The target is a cyclase/dehydrase from Micromonospora.

Target sequence: MILVERSAHVMAPVEAVWEVVQRAEQLPAWLAGVRAAEVLSGEGFGRRQLVQAGRGSAHEAEVIAYQEPTLIGWRERAKGAGARAEARTEIYVQLTADEEEGGTIVRLIVVRWPAGPVKAALLRLGLRRVGADLEDSLARLTDLAAVG

Starting minibinder sequence: MKKKDIPDYIAKELIKKLNEAIEAGVDLPKINIGLWDEENKEYVYADAIPDEEDPDRAYLLVFMQGKNSSRTAVLELRRENGKWVLKGVR

Folding the sequences together gives this model.
Amino acid sequence: MILVERSAHVMAPVEAVWEVVQRAEQLPAWLAGVRAAEVLSGEGFGRRQLVQAGRGSAHEAEVIAYQEPTLIGWRERAKGAGARAEARTEIYVQLTADEEEGGTIVRLIVVRWPAGPVKAALLRLGLRRVGADLEDSLARLTDLAAVG
Amino acid sequence: MKKKDIPDYIAKELIKKLNEAIEAGVDLPKINIGLWDEENKEYVYADAIPDEEDPDRAYLLVFMQGKNSSRTAVLELRRENGKWVLKGVR
């Protein structure tokens, strides 16, 4: 298991931040590497969505964690089968009200588990870029939520 | 296992539900567990993750969400006699 986490303080109410982070169609506006996203079916827990990352093809994802207005997480469908399977990726967004300073503490978490130790080593080499992408995502989210 | 990151009664309930899902035929990577912690007023979500190398090792990634707090913990598990058993907390 490989876990990368970053957090930021966003000067907006939890409910306002929730309305951005829980909507699939909003992912391209803030989540680094997402070009497009759309809902395929459902809402809340079990919602299926299509996500197009950067240069890659679109991936189907399913919402696997949903507790309004504080937690949403989705799992991207791995491509390939057997020895050629890609790592599974889960993305989680946690929101916590900051009662002392106001606003919302946003935690953005990426979890990956590779198919074996060689692929795990390759993923570990990319951890700095993943962290930088999470920081960029939080910066964009901060700007987006501040306008609203 | 200490550090106040996860209450023991929550860890025990998560392991119980994990083993119930396994016995019901659910594949480990597909197991997700949700609980309401009435004592701490927290939603608890756990995701089961297999080890990269050892099929008898796994992890629960645990999120505990309260009104004014969010916490995470990782439960380290091993399979013994067909059941998953807690071996550590990170």
């Amino acid at each position: 298991m490989i876990l990368v986490e970053r957090s930021a303080h966003v000067m907006a109410p939890v409910e306002a931040v929730w309305e951005v982070v829980q909507r699939a169609e909003q992912l391209p506006a803030w989540l680094a590497g997402v070009r497009a996203a759309e809902v395929l079916s459902g809402e809340g827990f079990g919602r299926r969505q299509l996500v197009q990352a950067g240069r890659g093809s679109a991936h189907e994802a399913e919402v696997i964690a949903y507790q309004e207005p504080t937690l949403i997480g989705w799992r991207e469908r791995a491509k390939g089968a057997g020895a050629r399977a890609e790592a599974r990726t889960e993305i989680y967004v946690q929101l916590t009200a900051d009662e002392e300073e106001g606003g919302t503490i946003v935690r953005l978490i990426v979890v990956r588990w590779p198919a074996g130790p060689v692929k795990a080593a390759l993923l570990r080499l990319g951890l700095r870029r993943v962290g930088a992408d999470l920081e960029d995502s939080l910066a964009r989210l901060t700007d987006l939520a501040a306008v609203g | 296992m200490k550090k106040k990151d996860i209450p023991d009664y929550i860890a025990k309930e998560l392991i119980k539900k994990l083993n119930e899902a396994i016995e019901a035929g659910v594949d480990l990577p597909k197991i997700n567990i949700g609980l309401w912690d009435e004592e701490n007023k927290e939603y608890v979500y756990a995701d089961a993750i297999p080890d990269e190398e050892d099929p008898d090792r796994a992890y629960l990634l645990v999120f505990m969400q309260g009104k004014n707090s969010s916490r995470t913990a990782v439960l380290e598990l091993r399979r013994e006699n067909g059941k998953w058993v807690l071996k550590g907390v990170r």

All structures and binding effects here are computed rather than measured, so they may be mistaken.

## Round 1: Positions 53, 64 and 70

What happens when the binder takes E to D at position 53, M to P at position 64 and S to G at position 70? Predicted affinity falls.

Beforehand, binder E53 rests against target P117, binder S70 hydrogen-bonds to target T96, and binder M64 makes no steady contact. The variant cannot be placed reliably on the target. Positions 64 and 70 lie in strands, which proline and glycine tend to destabilize, but no single substitution can be blamed.

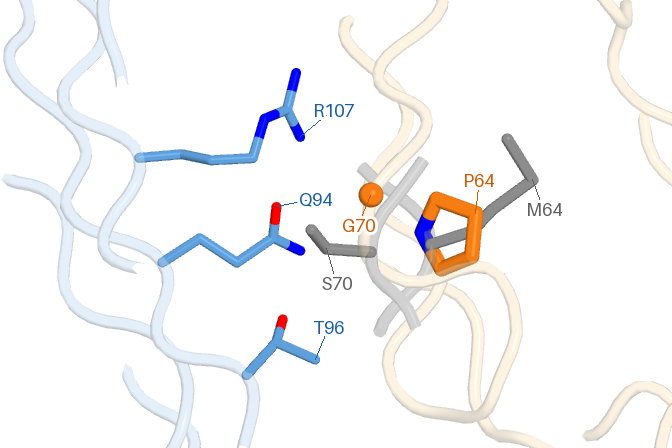
S to G at position 70 and M to P at position 64, with old side chains gray, new ones orange, and target Q94, T96 and R107 blue. Dashes in these pictures mark polar contacts in a single prediction; the description keeps to bonds found in a majority of the models.

## Round 2: Position 71

How does R to M at position 71 fare? It is predicted to bind more weakly than the start.

This strand arginine only grazes target Q94 and R107, yet methionine leaves the binder's placement uncertain. Such faint contacts do not explain the loss.

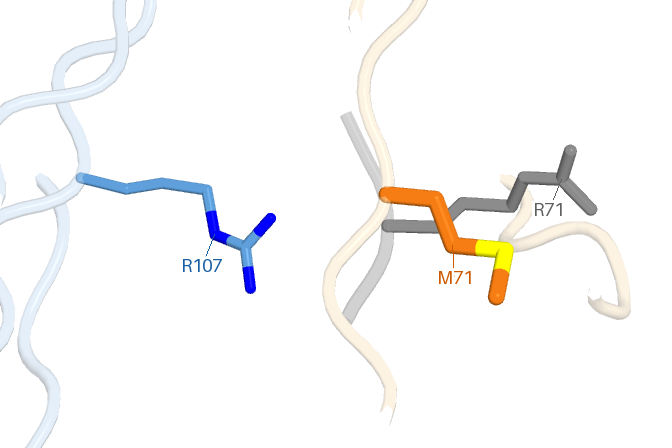
R to M at position 71, beside target R107.

## Round 3: Position 47

What does D to H at position 47 do? Predicted affinity holds about level, so the start remains the best design so far.

The strand aspartate forms a salt bridge with target R75 and a hydrogen bond with target Y92, but sits near the like charge of target E90. Histidine instead lies against target I64 and Y92 and hydrogen-bonds to the I64 backbone. The binder shifts, gaining contacts with target R107 while losing others, including its backbone bond to target R75. These changes may roughly cancel.

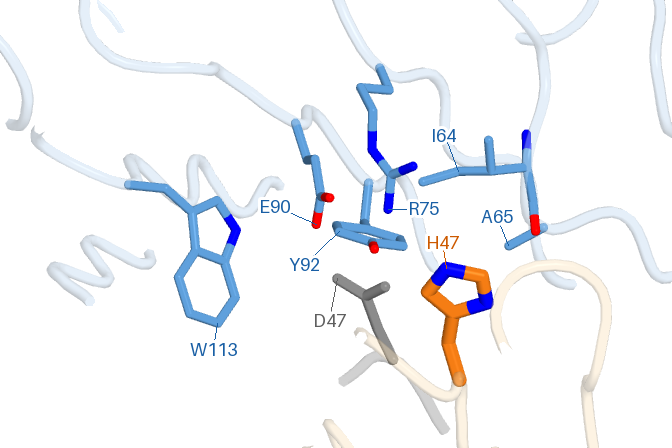
D to H at position 47, among target I64, R75, E90 and Y92.

## Round 4: Position 63

What follows from F to V at position 63? Binding is predicted to weaken.

From its strand, the binder's phenylalanine nestles against target L71, Y92, Q94 and I109. Valine is probably too short to cover this largely hydrophobic patch, and no dependable complex emerges.

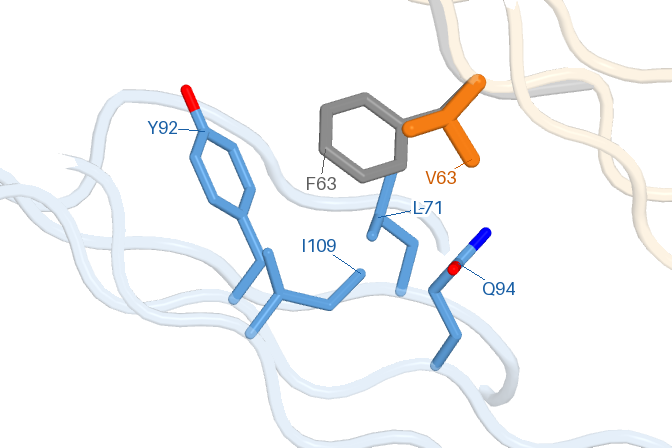
F to V at position 63, overlaid on the earlier pose with target L71, Y92, Q94 and I109.

## Round 5: Position 29

What about P to S at position 29? The modelled affinity drops.

This loop proline hydrogen-bonds through its backbone to target R75. Serine could do likewise, so the contact alone is no explanation. Proline's stiffness may help shape the loop, though the variant's binding geometry is unresolved.

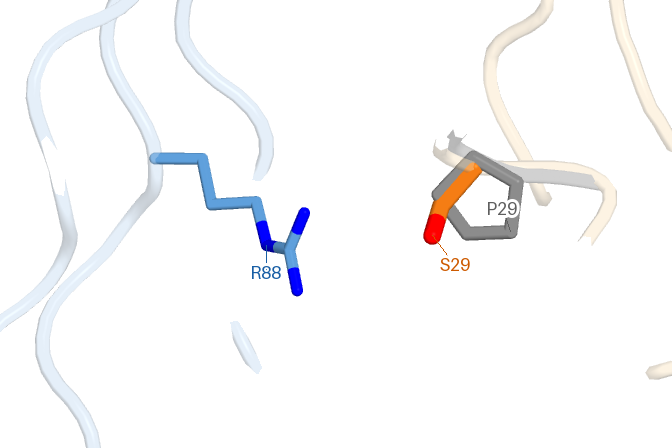
P to S at position 29, overlaid on the earlier pose near target R88.

## Round 6: Positions 30, 49 and 70

How do K to I at position 30, I to E at position 49 and S to E at position 70 combine? Together they lower predicted affinity.

Originally, binder K30 brushes target R75 from a loop, binder I49 meets target M1 and W113 from a strand, and binder S70 bonds to target T96. The new contacts are uncertain. Putting charge into the greasy contact at 49 could be costly, but that effect is not isolated.

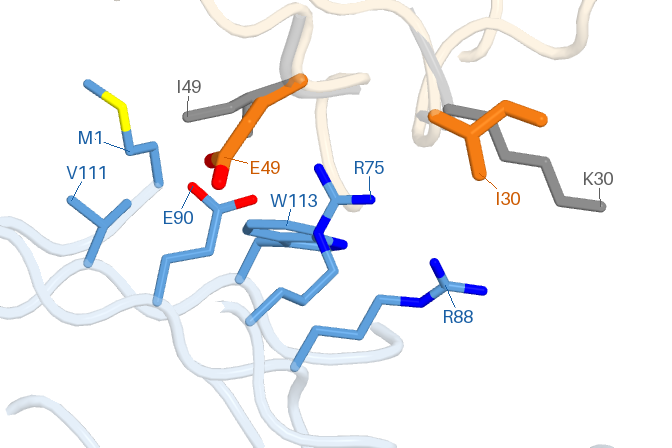
I to E at position 49 and K to I at position 30, overlaid on the earlier pose with target M1, R75, E90 and W113.

## Round 7: Positions 43, 63 and 72

Where do Y to I at position 43, F to H at position 63 and T to Q at position 72 lead? The variant is predicted to bind more weakly.

Among these strand residues, binder Y43 leans on target Q67 and binder T72 skims target Q94 and R107. A more polar histidine may suit the patch under binder F63 poorly, but with simultaneous substitutions and no trustworthy structure, the cause stays open.

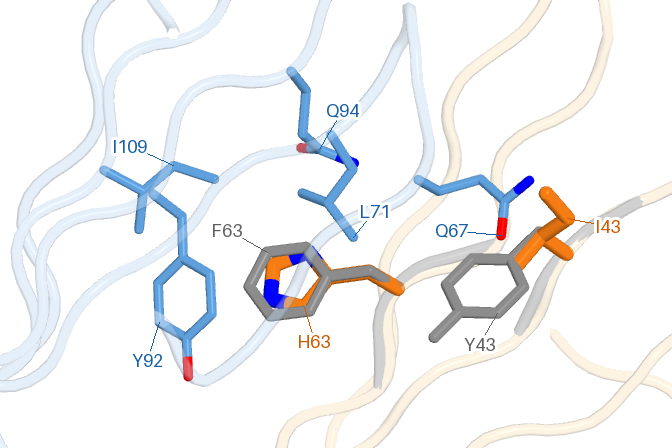
F to H at position 63 and Y to I at position 43, overlaid on the earlier pose with target Q67, L71, Y92 and I109.

## Round 8: Position 65

What is the effect of Q to L at position 65? Predicted affinity declines.

The strand glutamine lies against target Q94 and hydrogen-bonds to it. Leucine's side chain cannot make that bond, a plausible reason for the decline, although its placement is unclear.

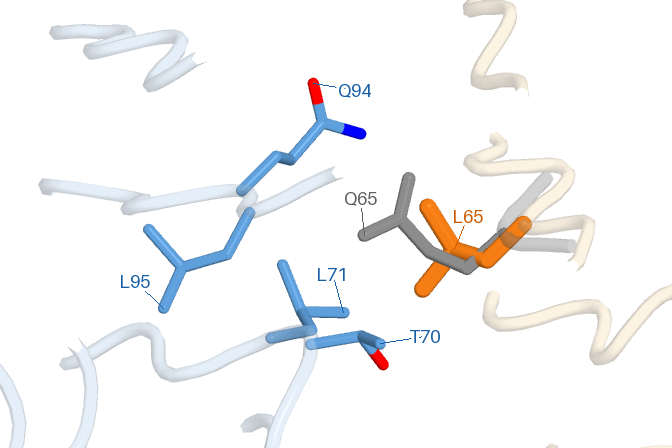
Q to L at position 65, near target T70, Q94 and L95.

## Round 9: Position 67

How does the binder respond to K to Q at position 67? It is expected to bind more weakly.

The loop lysine makes only glancing contact with target E99, and the variant has no well-defined docking. Losing an attraction between opposite charges may contribute.

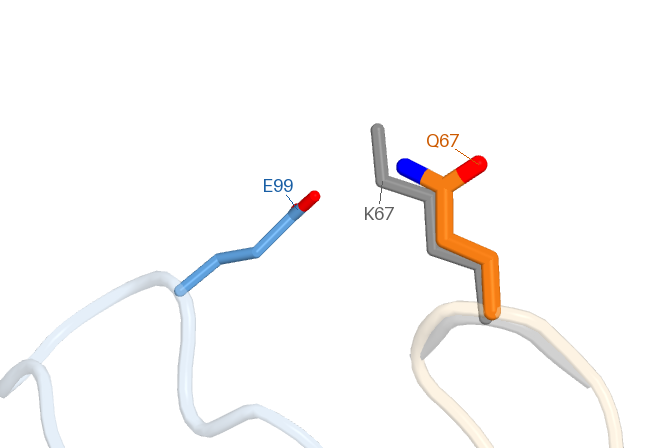
K to Q at position 67, overlaid on the earlier pose beside target E99.

## Round 10: Positions 45, 72 and 74

What comes of Y to L at position 45, T to D at position 72 and V to N at position 74? Computed affinity falls.

All sit in strands. Binder Y45 covers target I64, A65, L71 and Y92 and hydrogen-bonds to the I64 backbone. Binder V74 touches target M1, while binder T72 hardly reaches the target. The variant's fit is uncertain; it may lose hydrophobic contact at both 45 and 74.

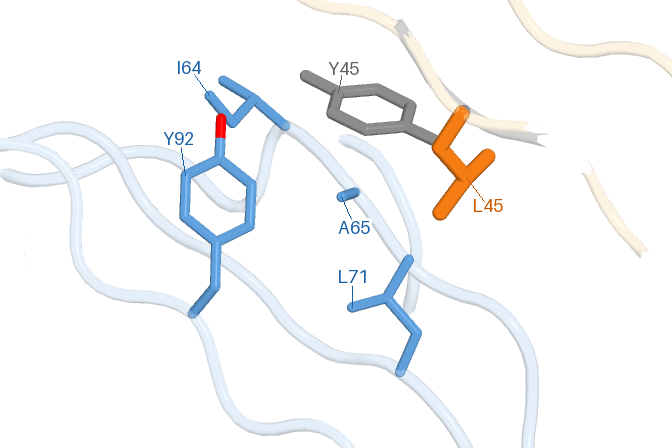
Y to L at position 45, overlaid on the earlier pose with target I64, A65, L71 and Y92.

## Round 11: Position 67 again

And K to H at position 67? Predicted binding is essentially unchanged, and the start stays in place.

Whether histidine keeps lysine's light touch on target E99 is unknown, since this complex is not modelled reliably. Histidine is mostly neutral, like glutamine, so charge alone cannot explain round 9.

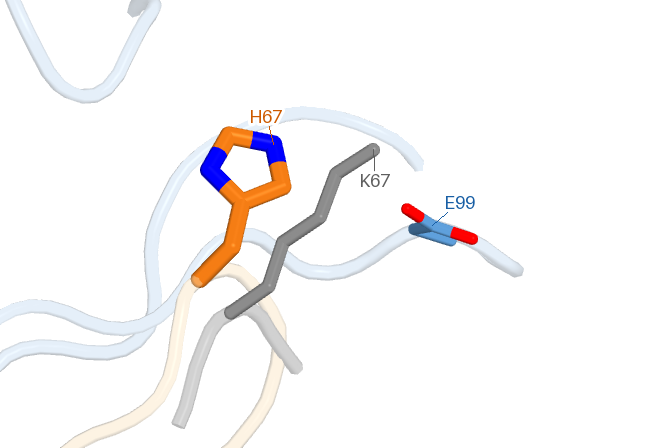
K to H at position 67, beside target E99.

## Round 12: Position 45

What does Y to I at position 45 bring? The design is predicted to bind more weakly.

Isoleucine suits a strand but lacks both the ring that spreads over target A65, L71 and Y92 and a hydroxyl for the target's I64 backbone. Either loss might matter; the new arrangement is too uncertain to tell.

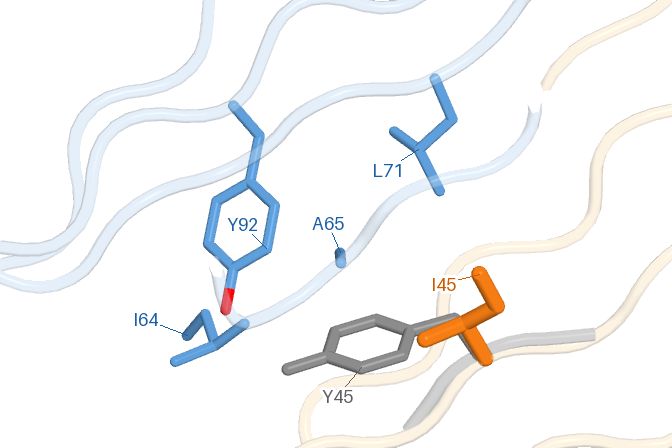
Y to I at position 45, facing target I64, A65, L71 and Y92.

## Round 13: Position 72

How does T to Y at position 72 turn out? Predicted affinity rises, making this the best design so far.

Where threonine only skims target Q94 and R107, tyrosine settles against target L3, E5, R107 and I109. Its larger ring probably fills unused space, meeting both hydrophobic side chains and the carbon stems of charged ones. Binder Y72 carries forward.

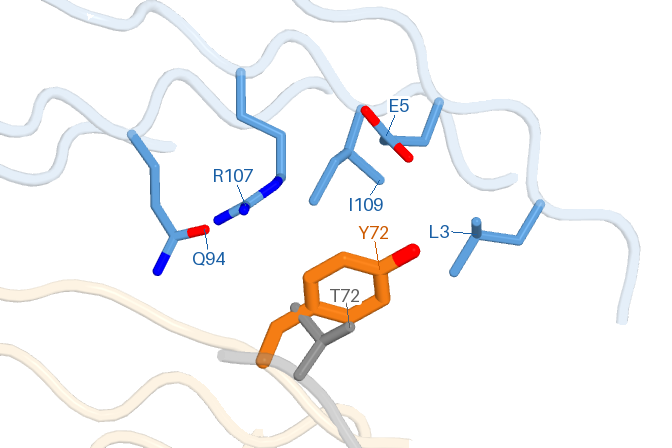
T to Y at position 72, with target L3, E5, R107 and I109.

## Round 14: Position 47 again

What happens with D to T at position 47? Predicted affinity stays about the same, so aspartate is retained.

Threonine replaces the salt bridge to target R75 with a hydrogen bond and loses the bond to target Y92. It also removes a negative charge near target E90, which may compensate.

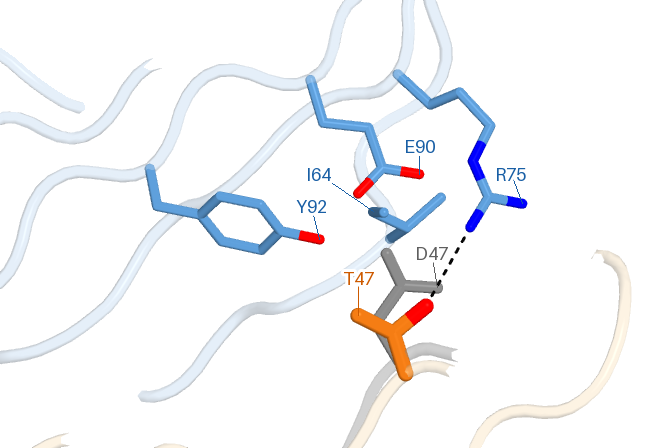
D to T at position 47, among target R75, E90 and Y92.

## Round 15: Position 53

What about E to I at position 53? The variant is predicted to bind more tightly and becomes the best design so far.

Both side chains rest on target P117 from a binder loop. A nonpolar isoleucine may suit the proline ring better, though no new contact accounts for the gain.

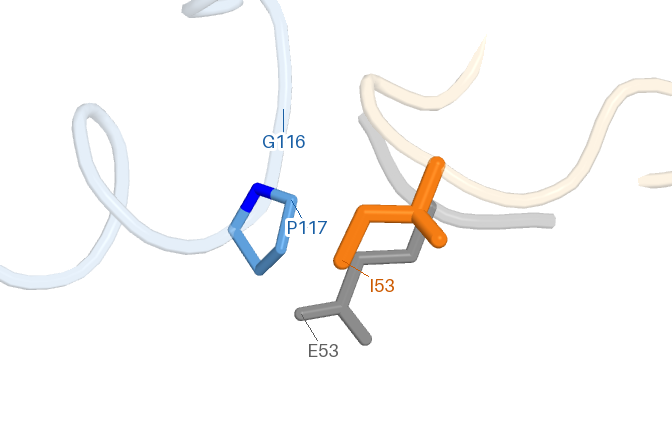
E to I at position 53, beside target G116 and P117.

## Round 16: Positions 49, 53 and 68

What results from I to L at position 49, I to E at position 53 and N to S at position 68? Predicted affinity rises sharply, and all three are kept.

Binder L49 lies against target E90 and W113, where isoleucine met M1 and W113. The restored binder E53 just brushes target A115 and G116 instead of P117. In another loop, binder S68 gives up asparagine's hydrogen bond to target E99 for light contact with target T96, A97 and E99.

The binder also shifts. Its N32 reaches target F45, and its P50 gains packing and a backbone hydrogen bond with target R88. Binder Y45 loses its bond to target I64, and binder D47 loses both its salt bridge to target R75 and its closeness to target E90. This reseating may underlie the gain, but no substitution can be credited alone.

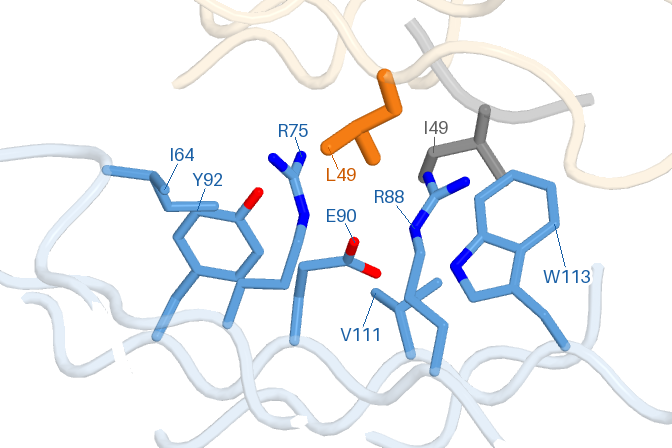
I to L at position 49, near target R88, E90 and W113.

## What this target wants

The best design overall comes from round 16 and is predicted to bind far more tightly than the start. It carries I to L at position 49, N to S at position 68 and T to Y at position 72.

Final sequence: MKKKDIPDYIAKELIKKLNEAIEAGVDLPKINIGLWDEENKEYVYADALPDEEDPDRAYLLVFMQGKSSSRYAVLELRRENGKWVLKGVR

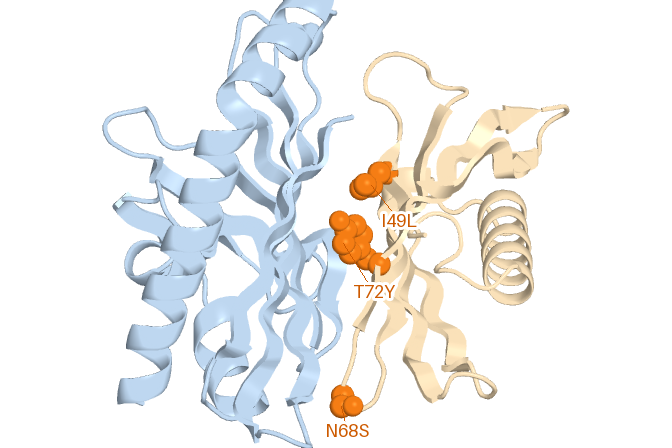
The final complex, with the target pale blue, the binder pale orange and side chains that differ from the start as orange spheres.

The predictions favor aromatic binder residues laid across the target's strands: Y45 over target A65 and L71, F63 over target L71, Y92, Q94 and I109, and Y72 over target L3, E5, R107 and I109. A hydrophobic side chain at binder position 49 appears to suit target W113.

Polar contacts surround these. In the final model, binder Q65 hydrogen-bonds to target Q94, T96 and the L95 backbone, and binder S70 to target T96 and R107. Salt bridges join binder E52 to target R77 and R88, and binder K67 to target E99. Binder position 47 looks more tolerant, accepting histidine or threonine in earlier designs.

The predictions argue against smaller aliphatic residues at binder positions 45 and 63, leucine at 65 and glutamine at 67. They also favor keeping binder P29 and R71, whose modest contacts do not make them safe to replace.